User: The target is a putative LAGLIDADG homing endonuclease from Trebouxiophyceae: MPRQPNRVSVTREQKEILLGILLGDAHMEVAPDGKSARLKIEQSVRKQAYVEHLHHVFQDWFPGKIVPASHSNNLKFSTKYSSSLLFYHTQFYGEKGRCVPRWMEHSFTARSLTYLFMDDGGIKSKSSKGVYINLYGLERKEQEFLCQILRRKFELQAKVVRDRHYYRIYISGHSYDVLVALLDPYILPSVRYKIPAPRKEAARKKPFKEDSTEEKQGLWSEQARLDEITELPKR

The starting design is a 77-residue minibinder: GDKELQRILRPILAAFLELYLGEVNVDIEDVFQESLRRIRKKPKLVKGVLKGDKAAQEEVVDIFYDVLMEELRKKAQ

Folding the sequences together gives this model.
């Protein structure tokens, strides 16, 4: 089926990738006349291979050349405007900004998660198998909803945690094997550094302390626990 | 009126279902008709849909989703 520049096909793979990157670093920009949208990608030059990969993934959408961004160490490209993309904007951009569509749990796949992770994921620390997803552009309620999806659909031990004035998603190192199994089929070699090393965790030695009660008290807030256990509470 | 409302709503339902990607083991026409029934009862929403308002489209998709979930639950018993 021939495609005109103002309408494009969206493959299953492209849909799954979009569901990840539109929660992450990608942007849908609506045309001045309000009848079409375009995908905009901007990433650090350190992620050049990832930008090139996304450029290839969306080549059917007539992307411009990858160019340096003004006033930053970023690379960027944009696709042409297409009416086929407008619906993505309406679903990911609510009145209060970027949002997680209510139907997301049914469509968000391991591929979606991997691309979100390549955008905003990172290691908690060198000595931990825990990871963060740094979704500072989403309000807490949206992050809580995404976190519920991660728990229900992927069985990840995920919760929203505070990072100074912002929130982010923490995925416990106890979920390491599950997380790696989800990411490995899709993660690019150039981005694998975001996955903690595959060494055995503390299971190989007991804590020096004889009682673990202090760890629970020092690391766990009642609010974070309540948010993790329940769906978003009634307002 | 009503013909124009349906003409606008059917592509929106189709676009939603393209993104939904979950199992759809129910009659989609039943989903459409019940959604339409609910939308007709909301004059401000109907007006927004006919104007092409973004907020109206968001609310329509929420209604489609609610109805789809209700039909899926009935089928699962």
């Amino acid at each position: 089926m021939p495609r005109q520049p103002n309408r494009v096909s969206v493959t299953r793979e492209q849909k799954e990738i979009l569901l990840g990157i539109l929660l992450g670093d990608a942007h849908m920009e609506v045309a001045p006349d309000g009848k079409s949208a375009r995908l905009k990608i901007e990433q650090s030059v350190r992620k050049q291979a990832y930008v090139e990969h996304l450029h290839h993934v969306f080549q059917d959408w007539f992307p411009g050349k990858i160019v340096p961004a003004s006033h930053s160490n970023n690379l960027k490209f944009s696709t042409k405007y297409s009416s086929s993309l407008l619906f993505y904007h309406t679903q990911f951009y609510g009145e209060k900004g970027r949002c997680v569509p209510r139907w997301m749990e049914h469509s968000f796949t391991a591929r979606s998660l991997t691309y979100l992770f390549m955008d905003d994921g990172g290691i908690k620390s060198k000595s931990s198998k825990g990871v963060y997803i740094n979704l500072y552009g989403l309000e807490r309620k949206e992050q809580e909803f995404l976190c519920q999806i991660l728990r229900r659909k992927f069985e990840l031990q995920a919760k929203v945690v505070r990072d100074r004035h912002y929130y982010r998603i923490y995925i416990s190192g106890h979920s390491y094997d599950v997380l790696v199994a989800l990411l490995d089929p899709y993660i690019l070699p150039s981005v694998r550094y975001k996955i903690p090393a595959p060494r055995k965790e503390a299971a190989r030695k007991k804590p020096f302390k004889e009682d673990s009660t202090e760890e629970k008290q020092g690391l766990w807030s009642e609010q974070a626990r309540l948010d993790e256990i329940t769906e978003l509470p009634k307002r | 009126g009503d013909k124009e409302l349906q003409r606008i709503l059917r592509p929106i339902l189709a676009a939603f279902l393209e993104l939904y990607l979950g199992e759809v083991n129910v009659d989609i026409e039943d989903v459409f008709q019940e959604s339409l029934r609910r939308i007709r009862k909301k004059p401000k929403l109907v007006k927004g849909v006919l104007k092409g308002d973004k907020a109206a489209q968001e609310e329509v998709v929420d209604i489609f989703y609610d109805v789809l979930m209700e039909e899926l639950r009935k089928k699962a018993q």

Where does it sit on the target?

Advisor: Every structure here is modeled, and every binding outcome is a prediction rather than a measurement. The binder's first and fourth helices cover a mostly helical site, with aromatic target residues F87, Y88, W103 and H106 flanked by K15, T90, Q91, R102 and S107. Each variant is compared with the parent, the best design so far.

User: Does V61Y leave binding intact?

Advisor: No, it is predicted to impair binding severely. Binder V61, in the fourth helix, rests against target F87 and Q91. Tyrosine may be too bulky there, but the variant has no reliable pose to inspect.

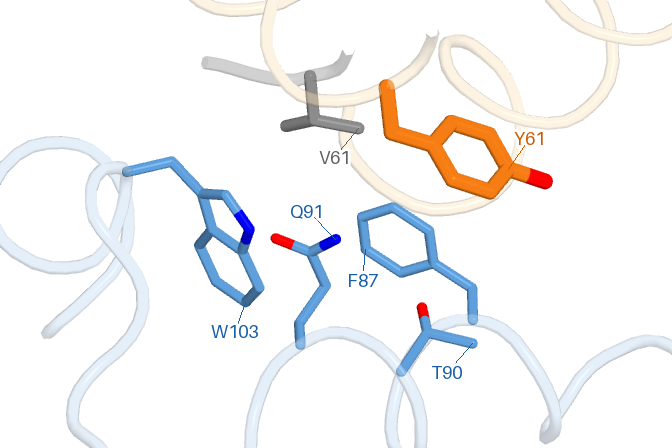
V61Y near target F87, Q91 and W103, with the old side chain gray, the new one orange and target residues blue. These views use one predicted model apiece and draw its polar contacts as dashes; the text counts only contacts that most of the models share.

User: Does L19W/Y65N reduce how well the binder holds on?

Advisor: Yes, the predicted hold is greatly reduced. In the parent, first-helix L19 touches target F87, Y88 and W103, while fourth-helix Y65 meets target R102, W103 and H106. The variant cannot be placed with confidence, and neither swap can be blamed alone.

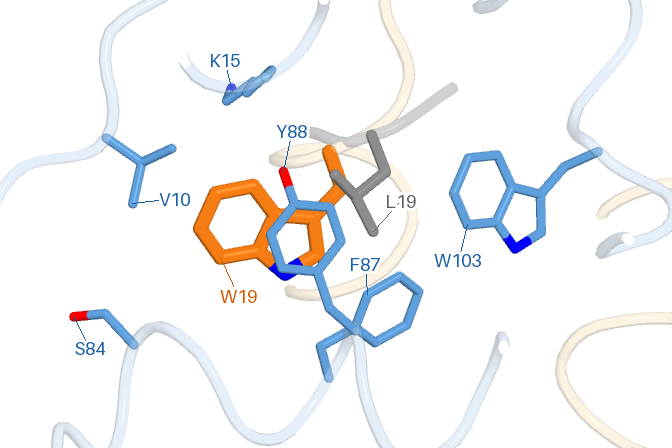
L19W among target F87, Y88 and W103.

User: Does E58Q cost us anything in binding?

Advisor: No, it gains predicted binding and becomes the parent. Binder E58, in the fourth helix, only grazes target T90, Y93 and G94, whereas glutamine hydrogen-bonds to the T90 backbone. Its amide can donate to a carbonyl, as glutamate cannot, which may outweigh losing the salt bridges from binder E18 and D62 to target K15 and R102.

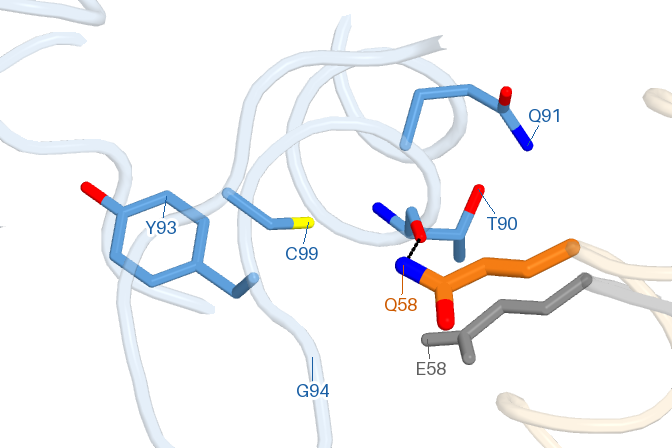
E58Q beside target T90, Y93 and G94.

User: Does Q58N/D62Y leave binding intact?

Advisor: Yes, predicted binding is essentially untouched, and the parent stays. The shorter asparagine hydrogen-bonds to target Q91 instead of the T90 backbone. At binder position 62, a turn along the helix, tyrosine keeps the contact with target R102 and adds a bond to its backbone. The swaps could be neutral or could offset each other.

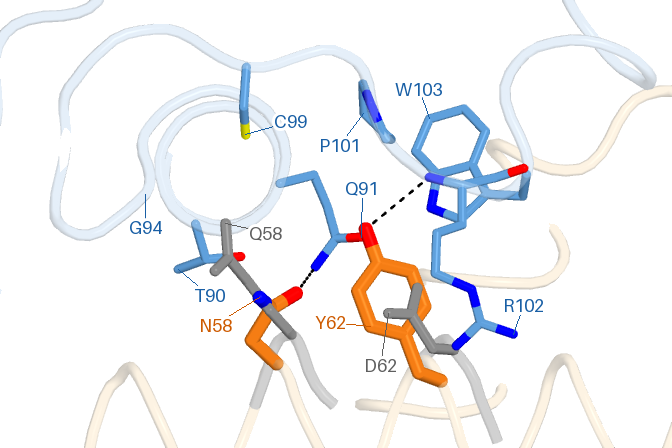
Q58N/D62Y with target T90, Q91 and R102.

User: Does Q58R/D66E loosen the hold?

Advisor: No, the modeled hold becomes much firmer, and both swaps carry forward. Binder R58 hydrogen-bonds to the backbones of target T90 and Y93 and lies against T90 and G94. Farther along the helix, E66 gives up the salt bridge D66 makes with target R102, while binder Y20 gains contact with target W103. Arginine's reach and multiple donors plausibly help, though this pair cannot separate the swaps.

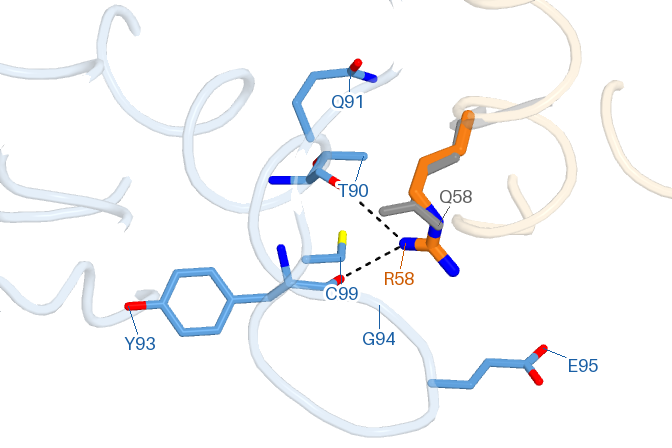
Q58R beside target T90, Y93 and G94.

User: Does F16M/Y65I cost us any binding?

Advisor: Yes, much of the predicted binding is lost. Binder F16, in the first helix, sits against target F87 and W103, while methionine merely brushes F87. Binder I65 still meets target W103 and H106 but lacks tyrosine's R102 contact and H106 hydrogen bond. Losing either ring could matter on this aromatic surface.

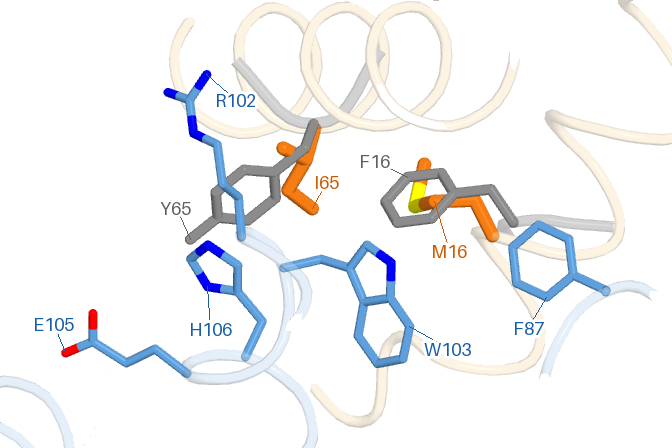
F16M/Y65I with target F87, R102, W103 and H106.

User: Is binding intact with F16Y?

Advisor: No, it impairs predicted binding. The ring keeps target W103 but loses F87, and binder L21 and G22 lose backbone hydrogen bonds to target S107 and H106. The added hydroxyl probably fits poorly in this nonpolar spot.

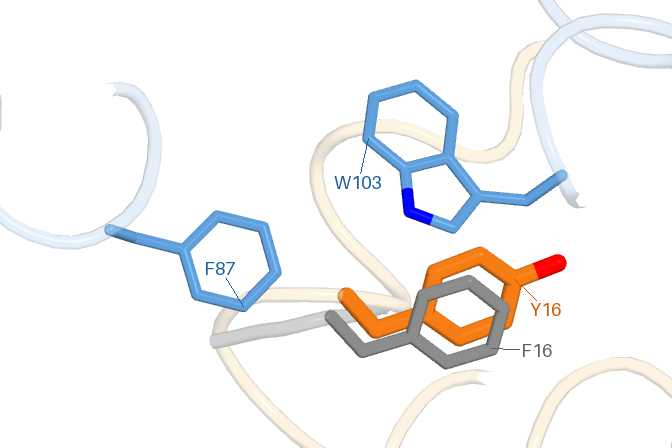
F16Y beside target F87 and W103.

User: Does R58T reduce the binder's hold?

Advisor: Yes, the computed hold is reduced. Threonine hardly reaches target T90 and makes neither of arginine's backbone bonds, presumably because it is too short. Binder K54 gains a bond to the target Y93 backbone, apparently without making up the difference.

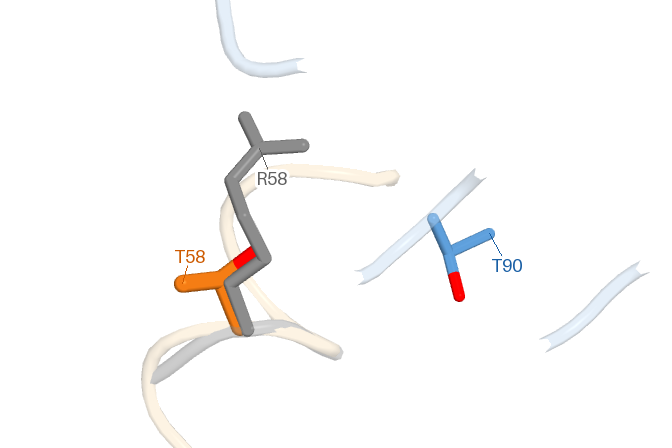
R58T near target T90, with the old binder laid onto the new pose.

User: Is there a binding cost to I12F/Y20H?

Advisor: Yes, this first-helix pair is predicted to lose binding. Binder I12 skims target F87, and phenylalanine finds no lasting contact. Binder H20 keeps target H106 and hydrogen-bonds to S107 but loses W103, while binder L21 loses its contacts with target R12 and S107. Poorer packing around the helix end may contribute, though neither swap is isolated.

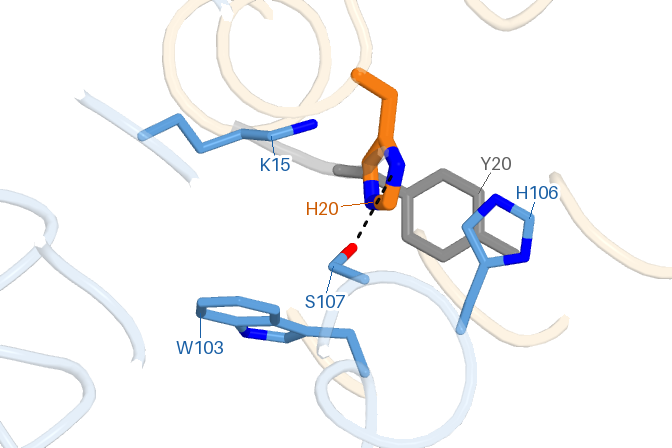
Y20H among target W103, H106 and S107.

User: Does R58Y leave binding intact?

Advisor: No, it sharply impairs modeled binding. Tyrosine settles against target Q91 and C99, giving up the bonds to the T90 and Y93 backbones. Bulk alone seems a poor substitute for arginine's flexible reach and donors.

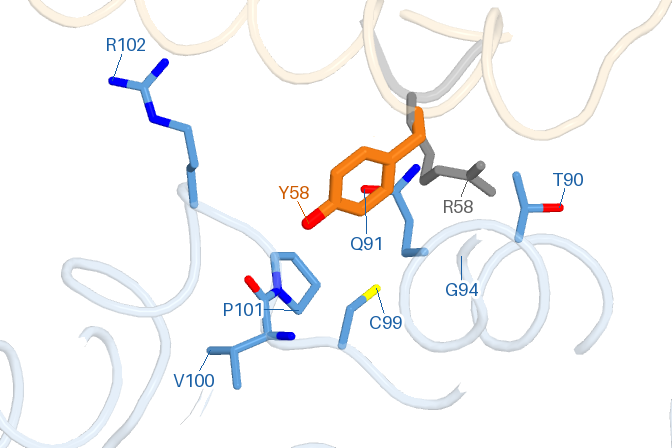
R58Y near target T90, Q91 and C99.

User: Does F16T weaken the hold?

Advisor: Yes, the predicted hold is far weaker. Threonine loses target W103 and scarcely meets F87, and binder Y20 comes away from target W103 and H106. Together with F16Y, this suggests the position needs a side chain that is both large and nonpolar.

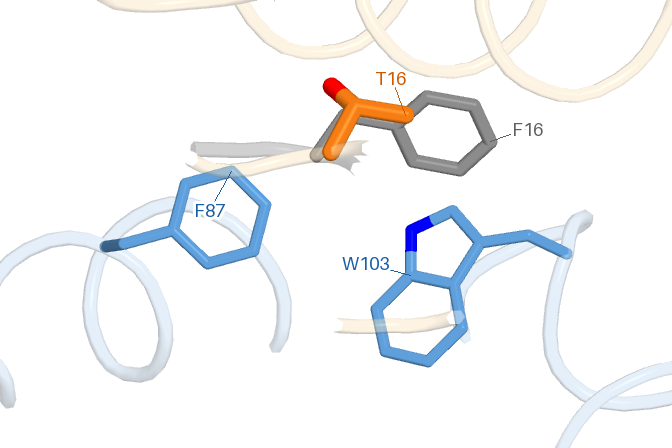
F16T beside target F87 and W103.

User: Does R58E cost us anything?

Advisor: Yes, the computed loss of binding is large. Glutamate only grazes target T90, Y93 and G94, and its carboxylate cannot donate hydrogen bonds to their carbonyls. Because binder E66 is still present, this points to arginine as the main source of the Q58R/D66E gain.

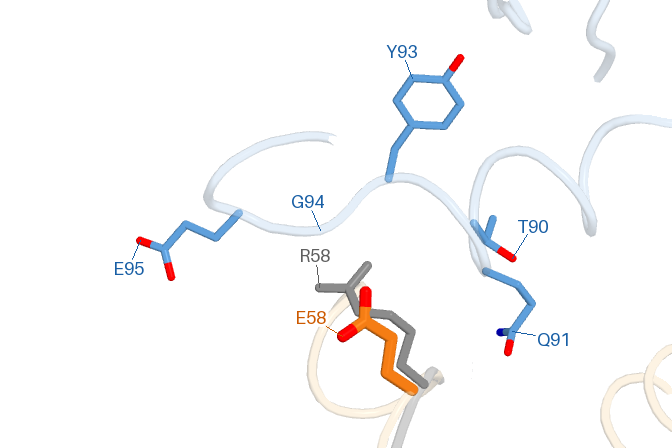
R58E beside target T90, Y93 and G94.

User: Does binding stay intact with I12R/R58S?

Advisor: No, it is predicted to be badly impaired. At binder position 12, arginine stays as marginal to target F87 as isoleucine. Binder S58 just brushes target T90 and Q91, without the parent's backbone bonds. That fits a need for reach at 58, although I12R may share the blame.

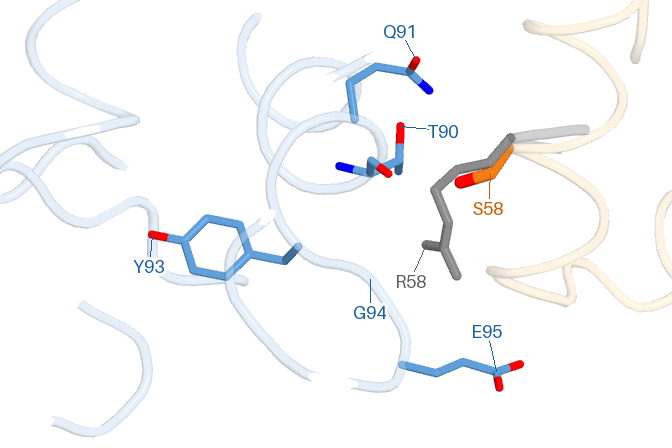
R58S near target T90, Q91 and Y93.

User: Does V61Y reduce the hold of the current parent?

Advisor: Yes, the modeled hold is greatly reduced here too. Tyrosine touches target F87 and Q91 just as valine does, but binder Y20 loses target W103, and binder L21 and G22 lose their backbone bonds to target S107 and H106. The larger ring may shift how the whole binder sits.

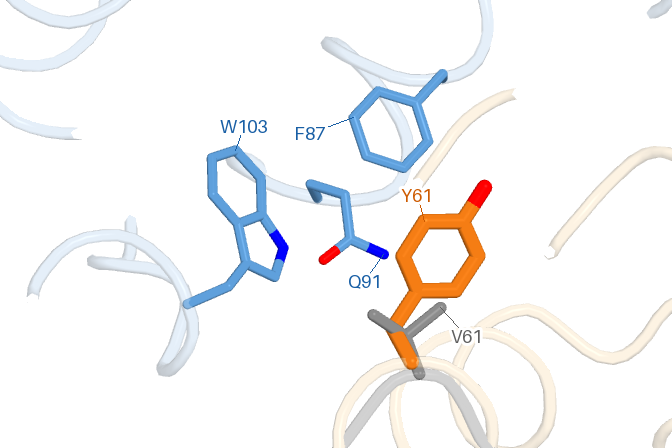
V61Y among target F87, Q91 and W103.

User: Does L19V/Y65A cost us binding?

Advisor: Yes, predicted binding drops. Binder V19 retains leucine's partners, target F87, Y88 and W103. Binder A65 keeps only target W103, losing R102 and H106, and binder G22 loses its backbone bond to H106. The contacts suggest the missing tyrosine matters more, but the swaps come together.

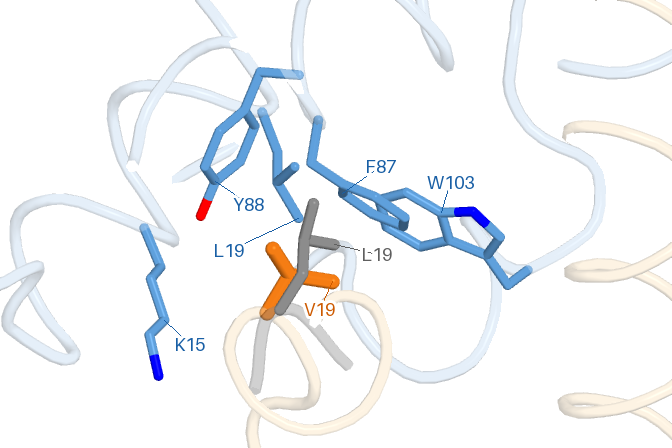
L19V among target F87, Y88 and W103.

User: Does Y20G leave binding intact?

Advisor: Yes, and it improves predicted binding, so this becomes the parent. The ring's contacts with target W103 and H106 disappear, and the binder's G20 backbone hydrogen-bonds to target K15 and S107. Binder E18 gains a salt bridge to target R7, and binder L19 trades target W103 for V10 and S84. Glycine's small size and backbone freedom may let the helix end settle differently.

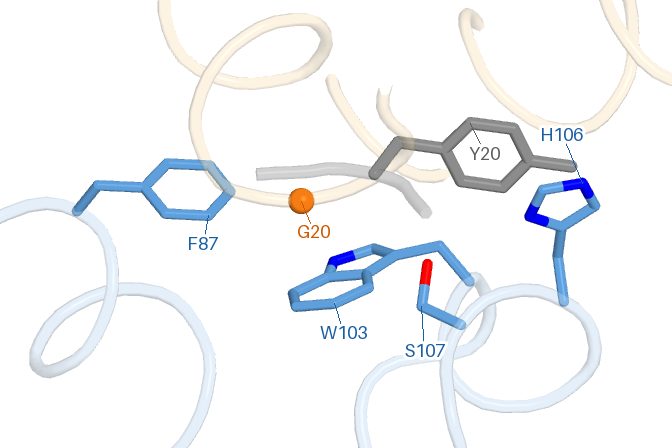
Y20G near target W103, H106 and S107.

User: Does V61Q reduce the hold?

Advisor: Yes, the expected hold is reduced. Glutamine replaces valine's packing against target Q91 with a hydrogen bond, and binder R58 loses its own contact with Q91. As with tyrosine, a larger, more polar side chain seems to suit this spot less well.

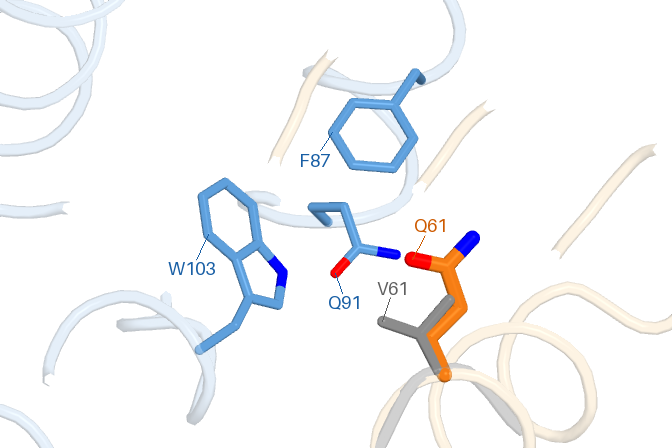
V61Q beside target F87, Q91 and W103.

User: Which design comes out best overall?

Advisor: The one carrying Y20G/E58R/D66E relative to the start. Its predicted binding is far better, and its interface is modeled with confidence. Its sequence is: GDKELQRILRPILAAFLELGLGEVNVDIEDVFQESLRRIRKKPKLVKGVLKGDKAAQREVVDIFYEVLMEELRKKAQ

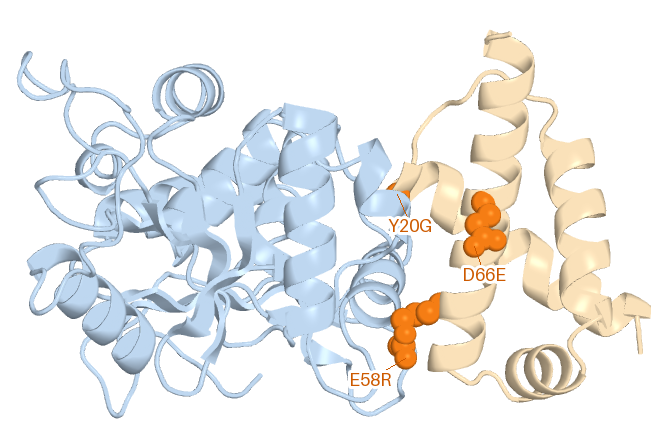
The whole final complex, with the target pale blue, the binder pale orange and the side chains that differ from the start as orange spheres.

User: What does this target want from a binder?

Advisor: The predictions favor a nonpolar core over the target's aromatic patch, with binder F16 against target F87 and W103, binder L19 against target F87 and Y88, and binder Y65 across target R102, W103 and H106. The case for F16 is the clearest, since L19 and Y65 change only in pairs.

Around that core, they favor a long hydrogen-bond donor at binder position 58, with arginine the best of those tried for reaching the target T90 and Y93 backbones. They also favor compact valine at 61, beside target Q91, and glycine at 20, where the binder's backbone meets target K15 and S107.

They disfavor short, acidic or aromatic replacements for R58, larger side chains at 61, and shrinking F16 or adding a hydroxyl to it. A new hydrogen bond is not enough by itself, so judge each swap by the packing it gives up as well.